# Tuning an antibody Fv against a Pasteurellaceae protein

The target is a nucleotidyltransferase substrate binding protein from Pasteurellaceae: MEQQDIRWKQRFENYQHAVAYLKDDVEKYADTDLDIIKKGIIQSFEIAHELAWKVMQDYLKYQGLLDANGPRNVTRIAFQYELIFEGHHWMEMLNSRNMTVHTYDAQILLKEFEKIVHIYLPLFLALEKRMMELWQKSLD

The starting Fv, numbered sequentially along each chain: VH: EVQLVESGGGLVQPGGSLRLSCAASGLTISDYRMRWVRQAPGKGLEWVSLISTEGRTFYADSVKGRFIISRHNSKNILYLQMNSLRAEDTAVYFCARIGSVFGLDVWGQGTAVTVSA VL: DIQLTQSPSFLSASVGDRVTITCRASQGIYKALAWYQQKPGRAPKLLIYAASILESGVPSRFSGSGSGTVFTLTISSLQPEDFATYYCQQSYSRSVTFGQGTKLEIK

Backbone model:
């Protein structure tokens, strides 16, 4: 087993834990009216997204794709390489990731929270499934 | 094993009241969003009520003002108080857990409510 | 309210057949759709959530696809235990709604 193959698999395990935490909080608190809880879930989303694009980067570089650098470019290549689908929603995550750091608008907070709940968490679960399939294939 | 068991169904006259219970084992109901869902004889599924982990309550328009969802956390029981019952409330009532990205992943076997003169 | 319309309402098929059931939403719901199987006298059983994710313990012959307004449930090779009524359910709004059901019968 090559050192680079171990790297994406180790990062993937951290991704799985981050997605599990986000999933649990979203399922528990989707009906919350507390902004502090929404902000916490947005932060958990940011952590999961950071790990998502880094898992994709590690895997793409393991496959020899040396231009897989930076979250936007990694996302574009991951879509082309069929690691992910719905590329426009994955690109939108980059905007959502930075929004709450720069603004304290309750309307924006609610909109971003709803996107995480209805759009982004399912996309993280789809990537998790895809990467598990690739992990299993690597054992063959 | 995770289980939900409903009880308290029966025959009741229009205008009457009935209290359904849902006893949970293998899960703590206050950790989850919980629903009541009903199914009239030979018909499809209809949501009735929801209680959030924070205790916020929500109702279908058809039952709003007549039904009250609640829970007793230390007993691990979910309740549905049904008042001013009507013939159209006749159904099997299920309690269910909201899990798997809002899918209802745990259901009880249901308790039958019949509203007739 | 978000209306879900299933087609067909009734389906007759043989063991081994490939079966597809469609659910159409009255507005966009992204991927907030679940599929359930219900046998007579029993509670519904969750098969698929988030449009395409298989619930744990559900056989791999079940699959779901779609986003937005049109969703499908597919059974790739029908088994005797699959004859049941199938429901879709949207969870995009708190006021969840179910499709009217598709009854799958033995031909």

Every structure and ranking here is a computed prediction, not a laboratory measurement.

## 1. VH Thr53

Q: What does VH Thr53→Gln do in CDR-H2?

A: The candidate ranks lower. Glutamine reaches target Tyr29 but loses threonine's hydrogen bond to the target Lys28 backbone, suggesting that a short hydroxyl side chain fits better.

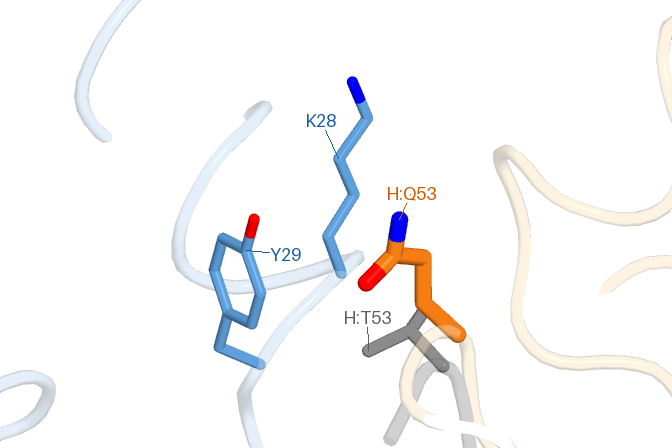
VH Thr53→Gln beside target Lys28 and Tyr29, with the old side chain gray, the new orange and the target blue. These views use one predicted model apiece and draw its polar contacts as dashes; some don't hold up in repeat predictions, and the text doesn't count them.

## 2. VH Ser100

Q: How does VH Ser100→Gly fare in CDR-H3?

A: It ranks higher and becomes the parent sequence. The backbone hydrogen bond to target Glu27 persists, and VL Lys31 gains contact with target Pro122. Lacking a side chain, glycine may let the loop settle more comfortably.

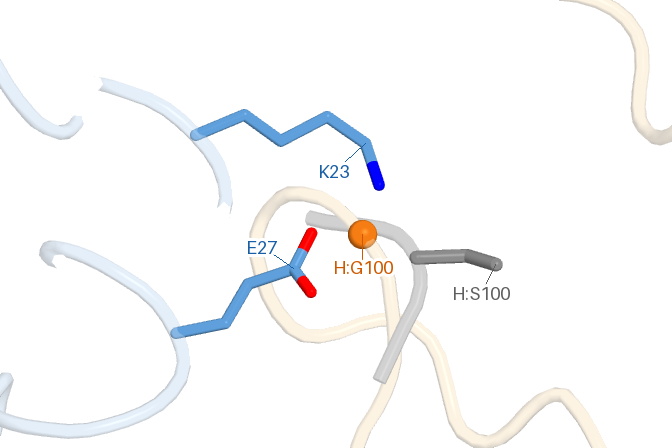
VH Ser100→Gly near target Lys23 and Glu27.

## 3. VL Tyr49

Q: What about the framework swap VL Tyr49→Met?

A: The ranking is about level, so tyrosine stays. Both side chains only graze target Leu125.

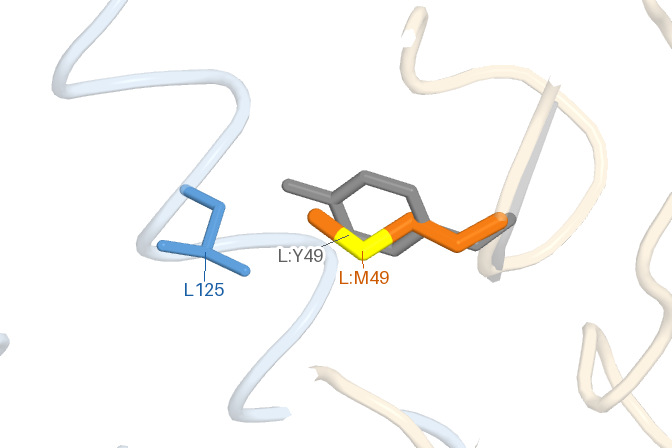
VL Tyr49→Met near target Leu125.

## 4. VH 53 and 100, VL 50

Q: How do VH Thr53→Ser, VH Gly100→Tyr and VL Ala50→Val combine?

A: They rank far lower. Serine keeps threonine's contacts, and valine meets target Pro122 as VL Lys31 leaves it. Tyrosine lies against target Lys23 and Glu27 but loses the backbone hydrogen bond. Its bulk is a plausible cause, though not an isolated one.

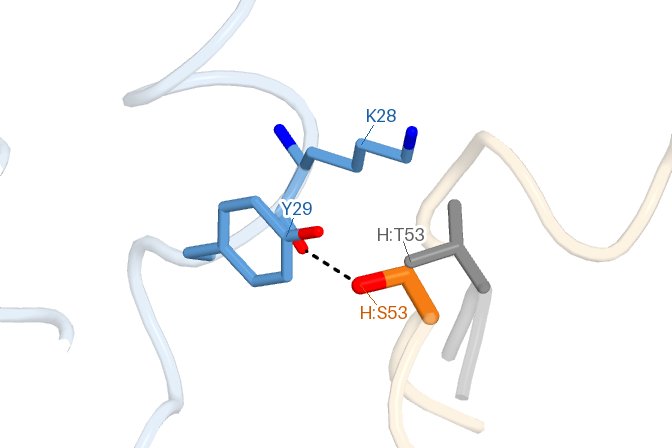
VH Thr53→Ser beside target Lys28 and Tyr29.

## 5. VL Tyr30

Q: What follows from VL Tyr30→Arg in CDR-L1?

A: The ranking hardly moves, and the parent sequence stands. Arginine keeps the contact with target Ile119 and adds target His118, so a ring seems optional here.

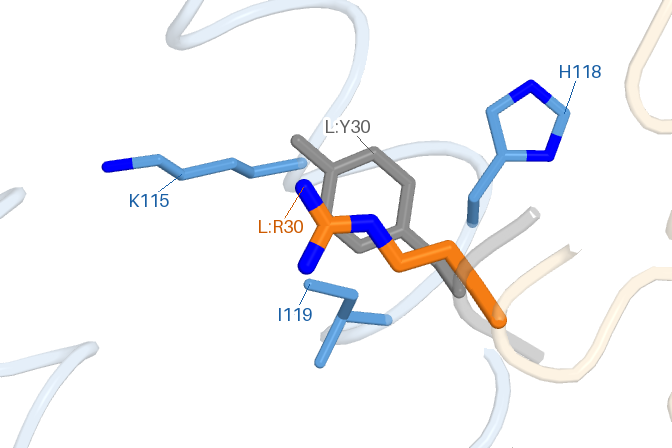
VL Tyr30→Arg near target Lys115, His118 and Ile119.

## 6. VH 100 and 103, VL 31

Q: Where do VH Gly100→Ser, VH Gly103→Ala and VL Lys31→Asn land?

A: This candidate ranks lower. Asparagine gives up lysine's salt bridge to target Glu86, while serine bonds to target Lys23 instead of Glu27. VH 103 has no stable contact either way. Both the lost charge and the return to serine may contribute.

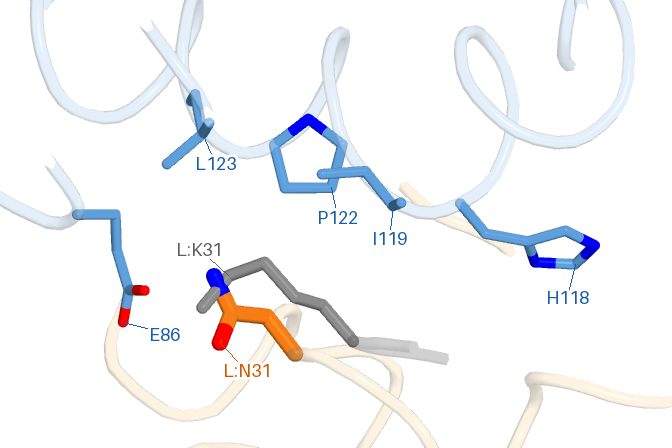
VL Lys31→Asn near target Glu86, Pro122 and Leu123.

## 7. VH 56 and 98, VL 31

Q: What comes of VH Arg56→Lys, VH Ile98→Val and VL Lys31→Tyr?

A: The trio ranks higher and is carried forward. Tyrosine replaces the salt bridge to target Glu86 with a hydrogen bond and spreads across target Ile119, Pro122 and Leu123, a nonpolar patch suited to a ring. VH Lys56 keeps the bond to the target Asp31 backbone and pairs with target Asp33, while VH 98 makes no lasting contact. Tyrosine is an appealing explanation, but the swaps are not tested separately.

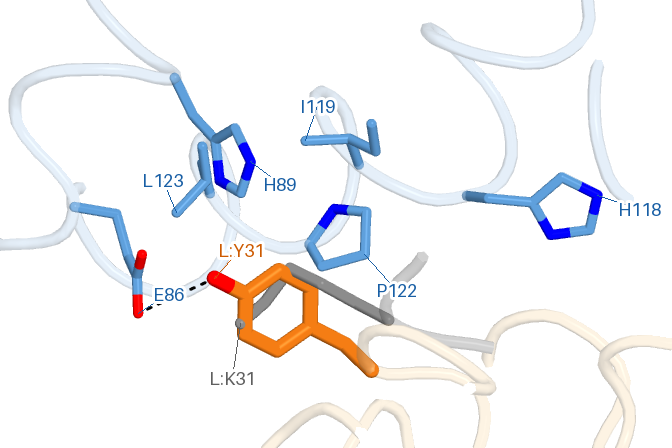
VL Lys31→Tyr among target Glu86, Ile119, Pro122 and Leu123.

## 8. VH Arg33

Q: What does VH Arg33→Ser do in CDR-H1?

A: It ranks lower. Arginine rests against target Lys28 and forms a salt bridge with target Asp31, whereas serine offers only a hydrogen bond to that aspartate. VH Lys56 and Val101 also lose hydrogen bonds. Reach and positive charge probably both matter.

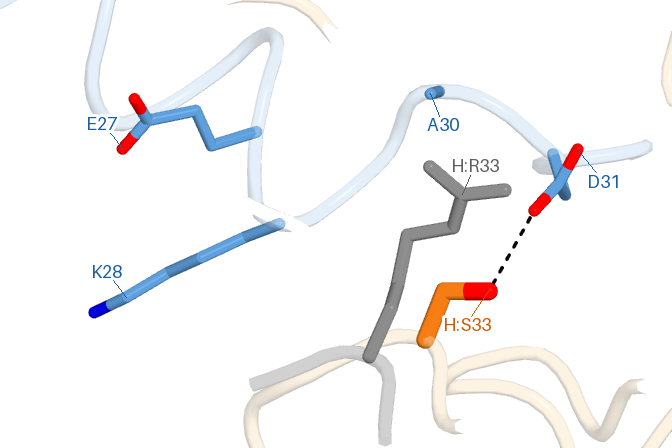
VH Arg33→Ser near target Lys28 and Asp31.

## 9. VH 31 and 102, VL 53

Q: How about VH Asp31→Asn, VH Phe102→Pro and VL Ile53→Val?

A: Together they rank lower. Proline loses phenylalanine's hold on target Val26, Ala30 and Val117, and neighboring VH Val101 loses its backbone bond to target Glu27. The other two swaps preserve their contacts, so a distorted CDR-H3 is the likeliest cause.

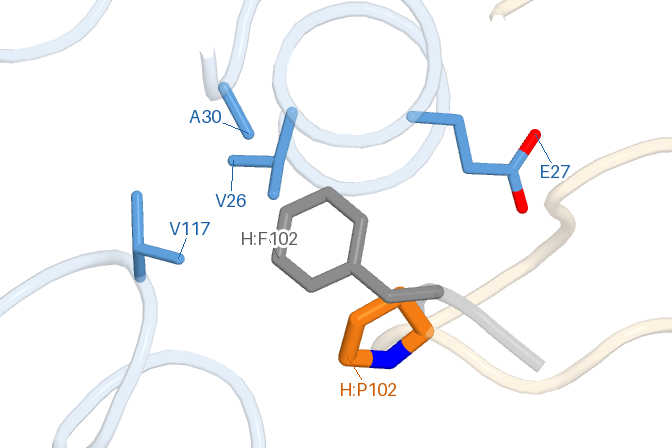
VH Phe102→Pro near target Val26, Ala30 and Val117.

## 10. VH 53, 56 and 100

Q: What happens with VH Thr53→Ala, VH Lys56→Arg and VH Gly100→Phe?

A: The result ranks far lower. Alanine has no hydroxyl to bond with the target Lys28 backbone, while arginine retains the salt bridge to target Asp33. Phenylalanine keeps the backbone bond to target Glu27 but takes over target Lys23 from VH Val101 and VL Tyr49. As in candidate 4, a ring at VH 100 accompanies a large drop, which suggests crowding.

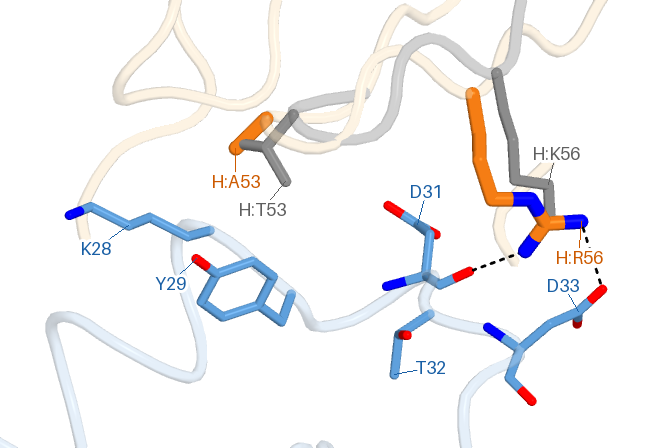
VH Lys56→Arg and Thr53→Ala near target Lys28, Asp31 and Asp33.

## 11. VH 33, 52 and 102

Q: How do VH Arg33→His, VH Ser52→Tyr and VH Phe102→Met fare?

A: They rank far lower. The swaps remove the arginine paired with target Asp31 and the ring against target Val117. The predicted placement is too uncertain to show what replaces those contacts, or which swap is responsible.

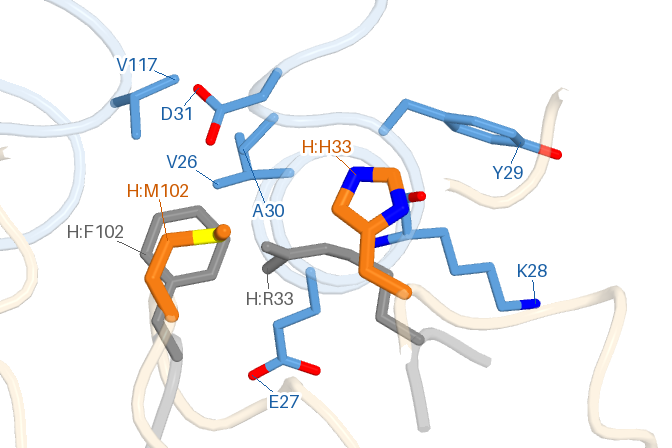
VH Arg33→His and Phe102→Met with target Val26, Asp31 and Val117.

## 12. VL Ala32

Q: What is the effect of VL Ala32→Ser in CDR-L1?

A: It ranks higher and joins the parent sequence. Alanine has no stable contact, whereas serine's hydroxyl bonds to target His118. Nearby, VL Tyr30 meets the same histidine and VL Tyr31 bonds to target His89. Serine seems to supply a polar partner with little added bulk.

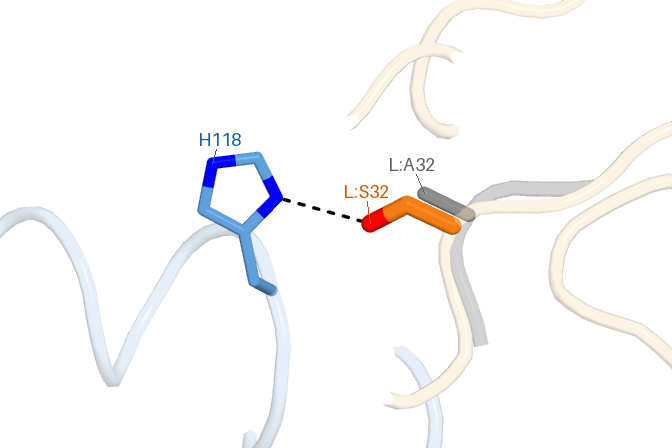
VL Ala32→Ser beside target His118.

## 13. VH Ile29

Q: And VH Ile29→Val in CDR-H1?

A: The ranking is essentially unchanged, so the parent sequence stays. Neither residue consistently reaches the target.

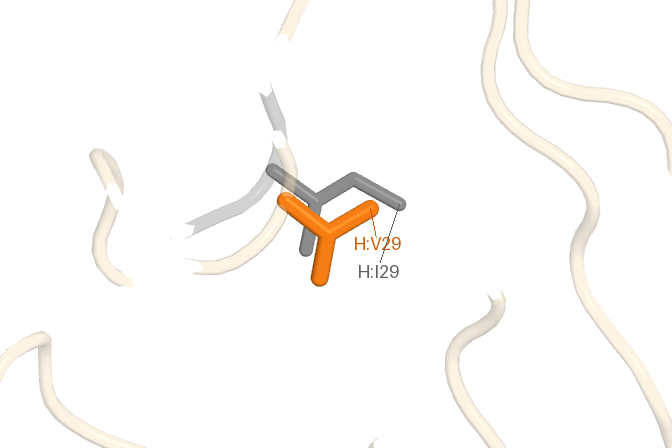
VH Ile29→Val, with no target residue close enough to draw.

## 14. VL 49, 91 and 92

Q: Where do VL Tyr49→Thr, VL Ser91→Val and VL Tyr92→Phe land?

A: They rank lower. Threonine loses tyrosine's contact with target Lys23, while both CDR-L3 positions meet target His118 much as before. VL Tyr31 also loses target His89 and Ile119, and VH Val101 loses target Leu121, so the cost may be spread across the interface.

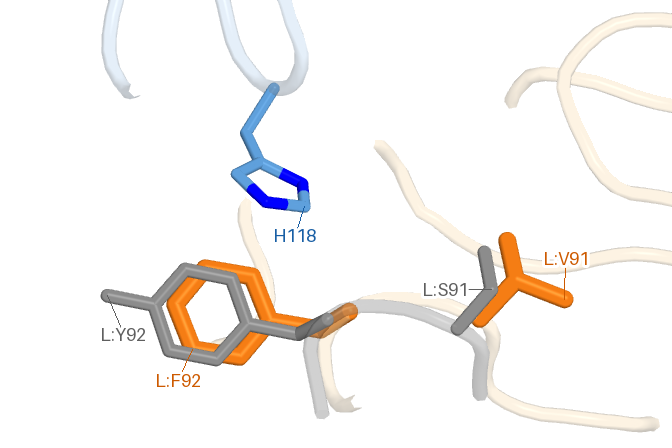
VL Tyr92→Phe and Ser91→Val near target His118.

## 15. VH 101, VL 30 and 31

Q: What do VH Val101→Thr, VL Tyr30→Asn and VL Tyr31→Leu bring?

A: The candidate ranks lower. Threonine gains a backbone bond to target Glu27 but leaves target Leu121, and asparagine bonds to the backbone of target His118 and Ile119. Leucine stays on the nonpolar patch but cannot bond to target Glu86 or His89, and VL Ser32 loses its hydrogen bond too. The new bonds apparently fail to offset these losses.

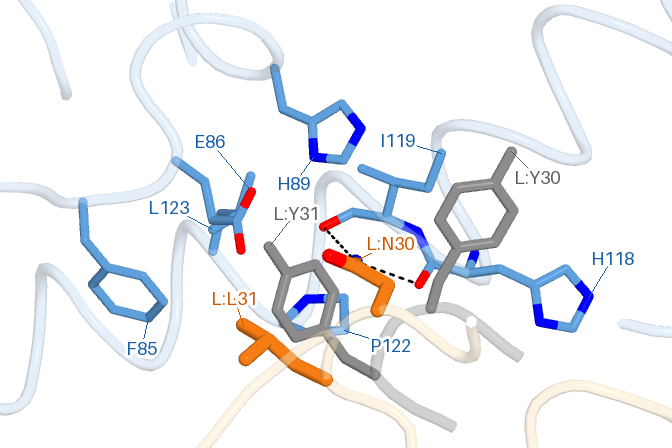
VL Tyr31→Leu and Tyr30→Asn near target Glu86, His118, Ile119 and Pro122.

## 16. VH 29 and 102, VL 95

Q: How do VH Ile29→Val, VH Phe102→Leu and VL Ser95→Pro combine?

A: They rank higher, and all three are kept. Leucine holds target Val117 but gives up target Val26 and Ala30, and the other two positions make no stable contact. The contacts do not explain the gain. Valine alone is neutral in candidate 13, so leucine's fit or a CDR-L3 stiffened by proline may be responsible.

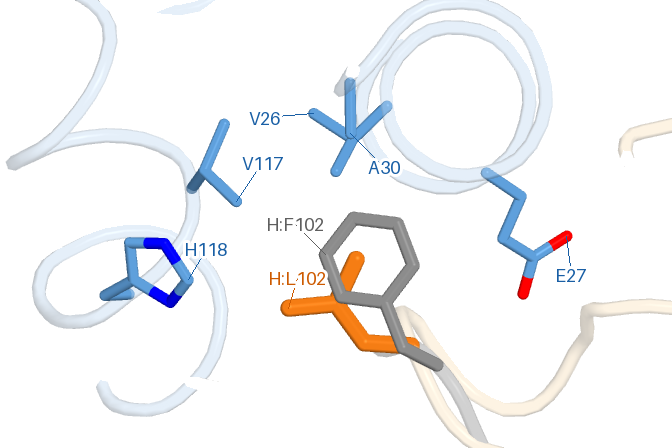
VH Phe102→Leu near target Val26, Ala30 and Val117.

## 17. VL Ser91

Q: What does VL Ser91→Arg do in CDR-L3?

A: It ranks far lower. Serine only brushes target His118, while arginine forms a salt bridge with target Asp31. However, VH Leu102 loses target Val117, and VL Ser52 loses its backbone bond to target Lys129. The long side chain may disrupt the fit to reach an aspartate that already has partners.

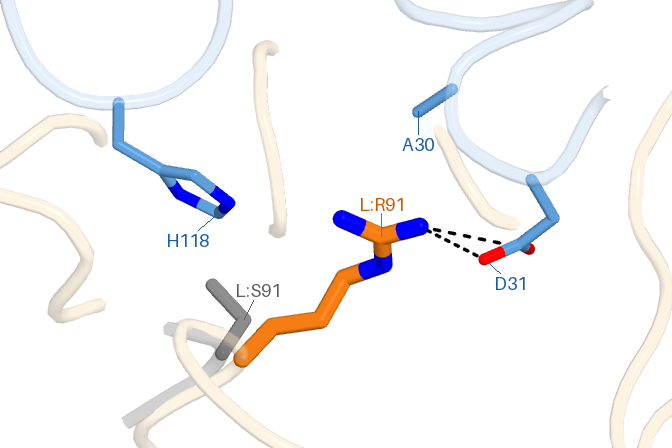
VL Ser91→Arg near target Ala30, Asp31 and His118.

## The resulting design

Candidate 16 is the best overall and ranks far higher than the start, with a confidently predicted interface: VH: EVQLVESGGGLVQPGGSLRLSCAASGLTVSDYRMRWVRQAPGKGLEWVSLISTEGKTFYADSVKGRFIISRHNSKNILYLQMNSLRAEDTAVYFCARVGGVLGLDVWGQGTAVTVSA VL: DIQLTQSPSFLSASVGDRVTITCRASQGIYYSLAWYQQKPGRAPKLLIYAASILESGVPSRFSGSGSGTVFTLTISSLQPEDFATYYCQQSYSRPVTFGQGTKLEIK

It carries Ile29→Val, Arg56→Lys, Ile98→Val, Ser100→Gly and Phe102→Leu in VH, and Lys31→Tyr, Ala32→Ser and Ser95→Pro in VL.

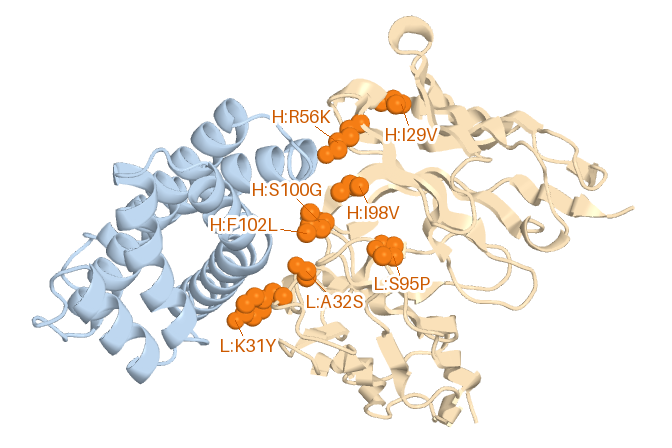
The final complex, with the target pale blue, the binder pale orange and changed side chains as orange spheres.

## What this target wants

At the target's acidic loop, the predictions favor long, positive side chains: VH Arg33 and VL Arg94 for target Asp31, and VH Lys56 for target Asp33. Along the adjacent helix they favor small residues, with a hydroxyl at VH 53 and glycine at VH 100.

Against the target helix bearing Val117 and Leu121, they favor nonpolar VH Val101 and Leu102. VL Tyr31 covers more of that helix while bonding to target Glu86, and VL Ser32 gives target His118 a small polar partner.

The predictions argue against arginine at VL 91, serine at VH 33 and glutamine at VH 53. Less certainly, because the evidence comes from combined swaps, they disfavor rings at VH 100, proline at VH 102, and asparagine or leucine at VL 31. A new contact seems to help most when it leaves its neighbors in place.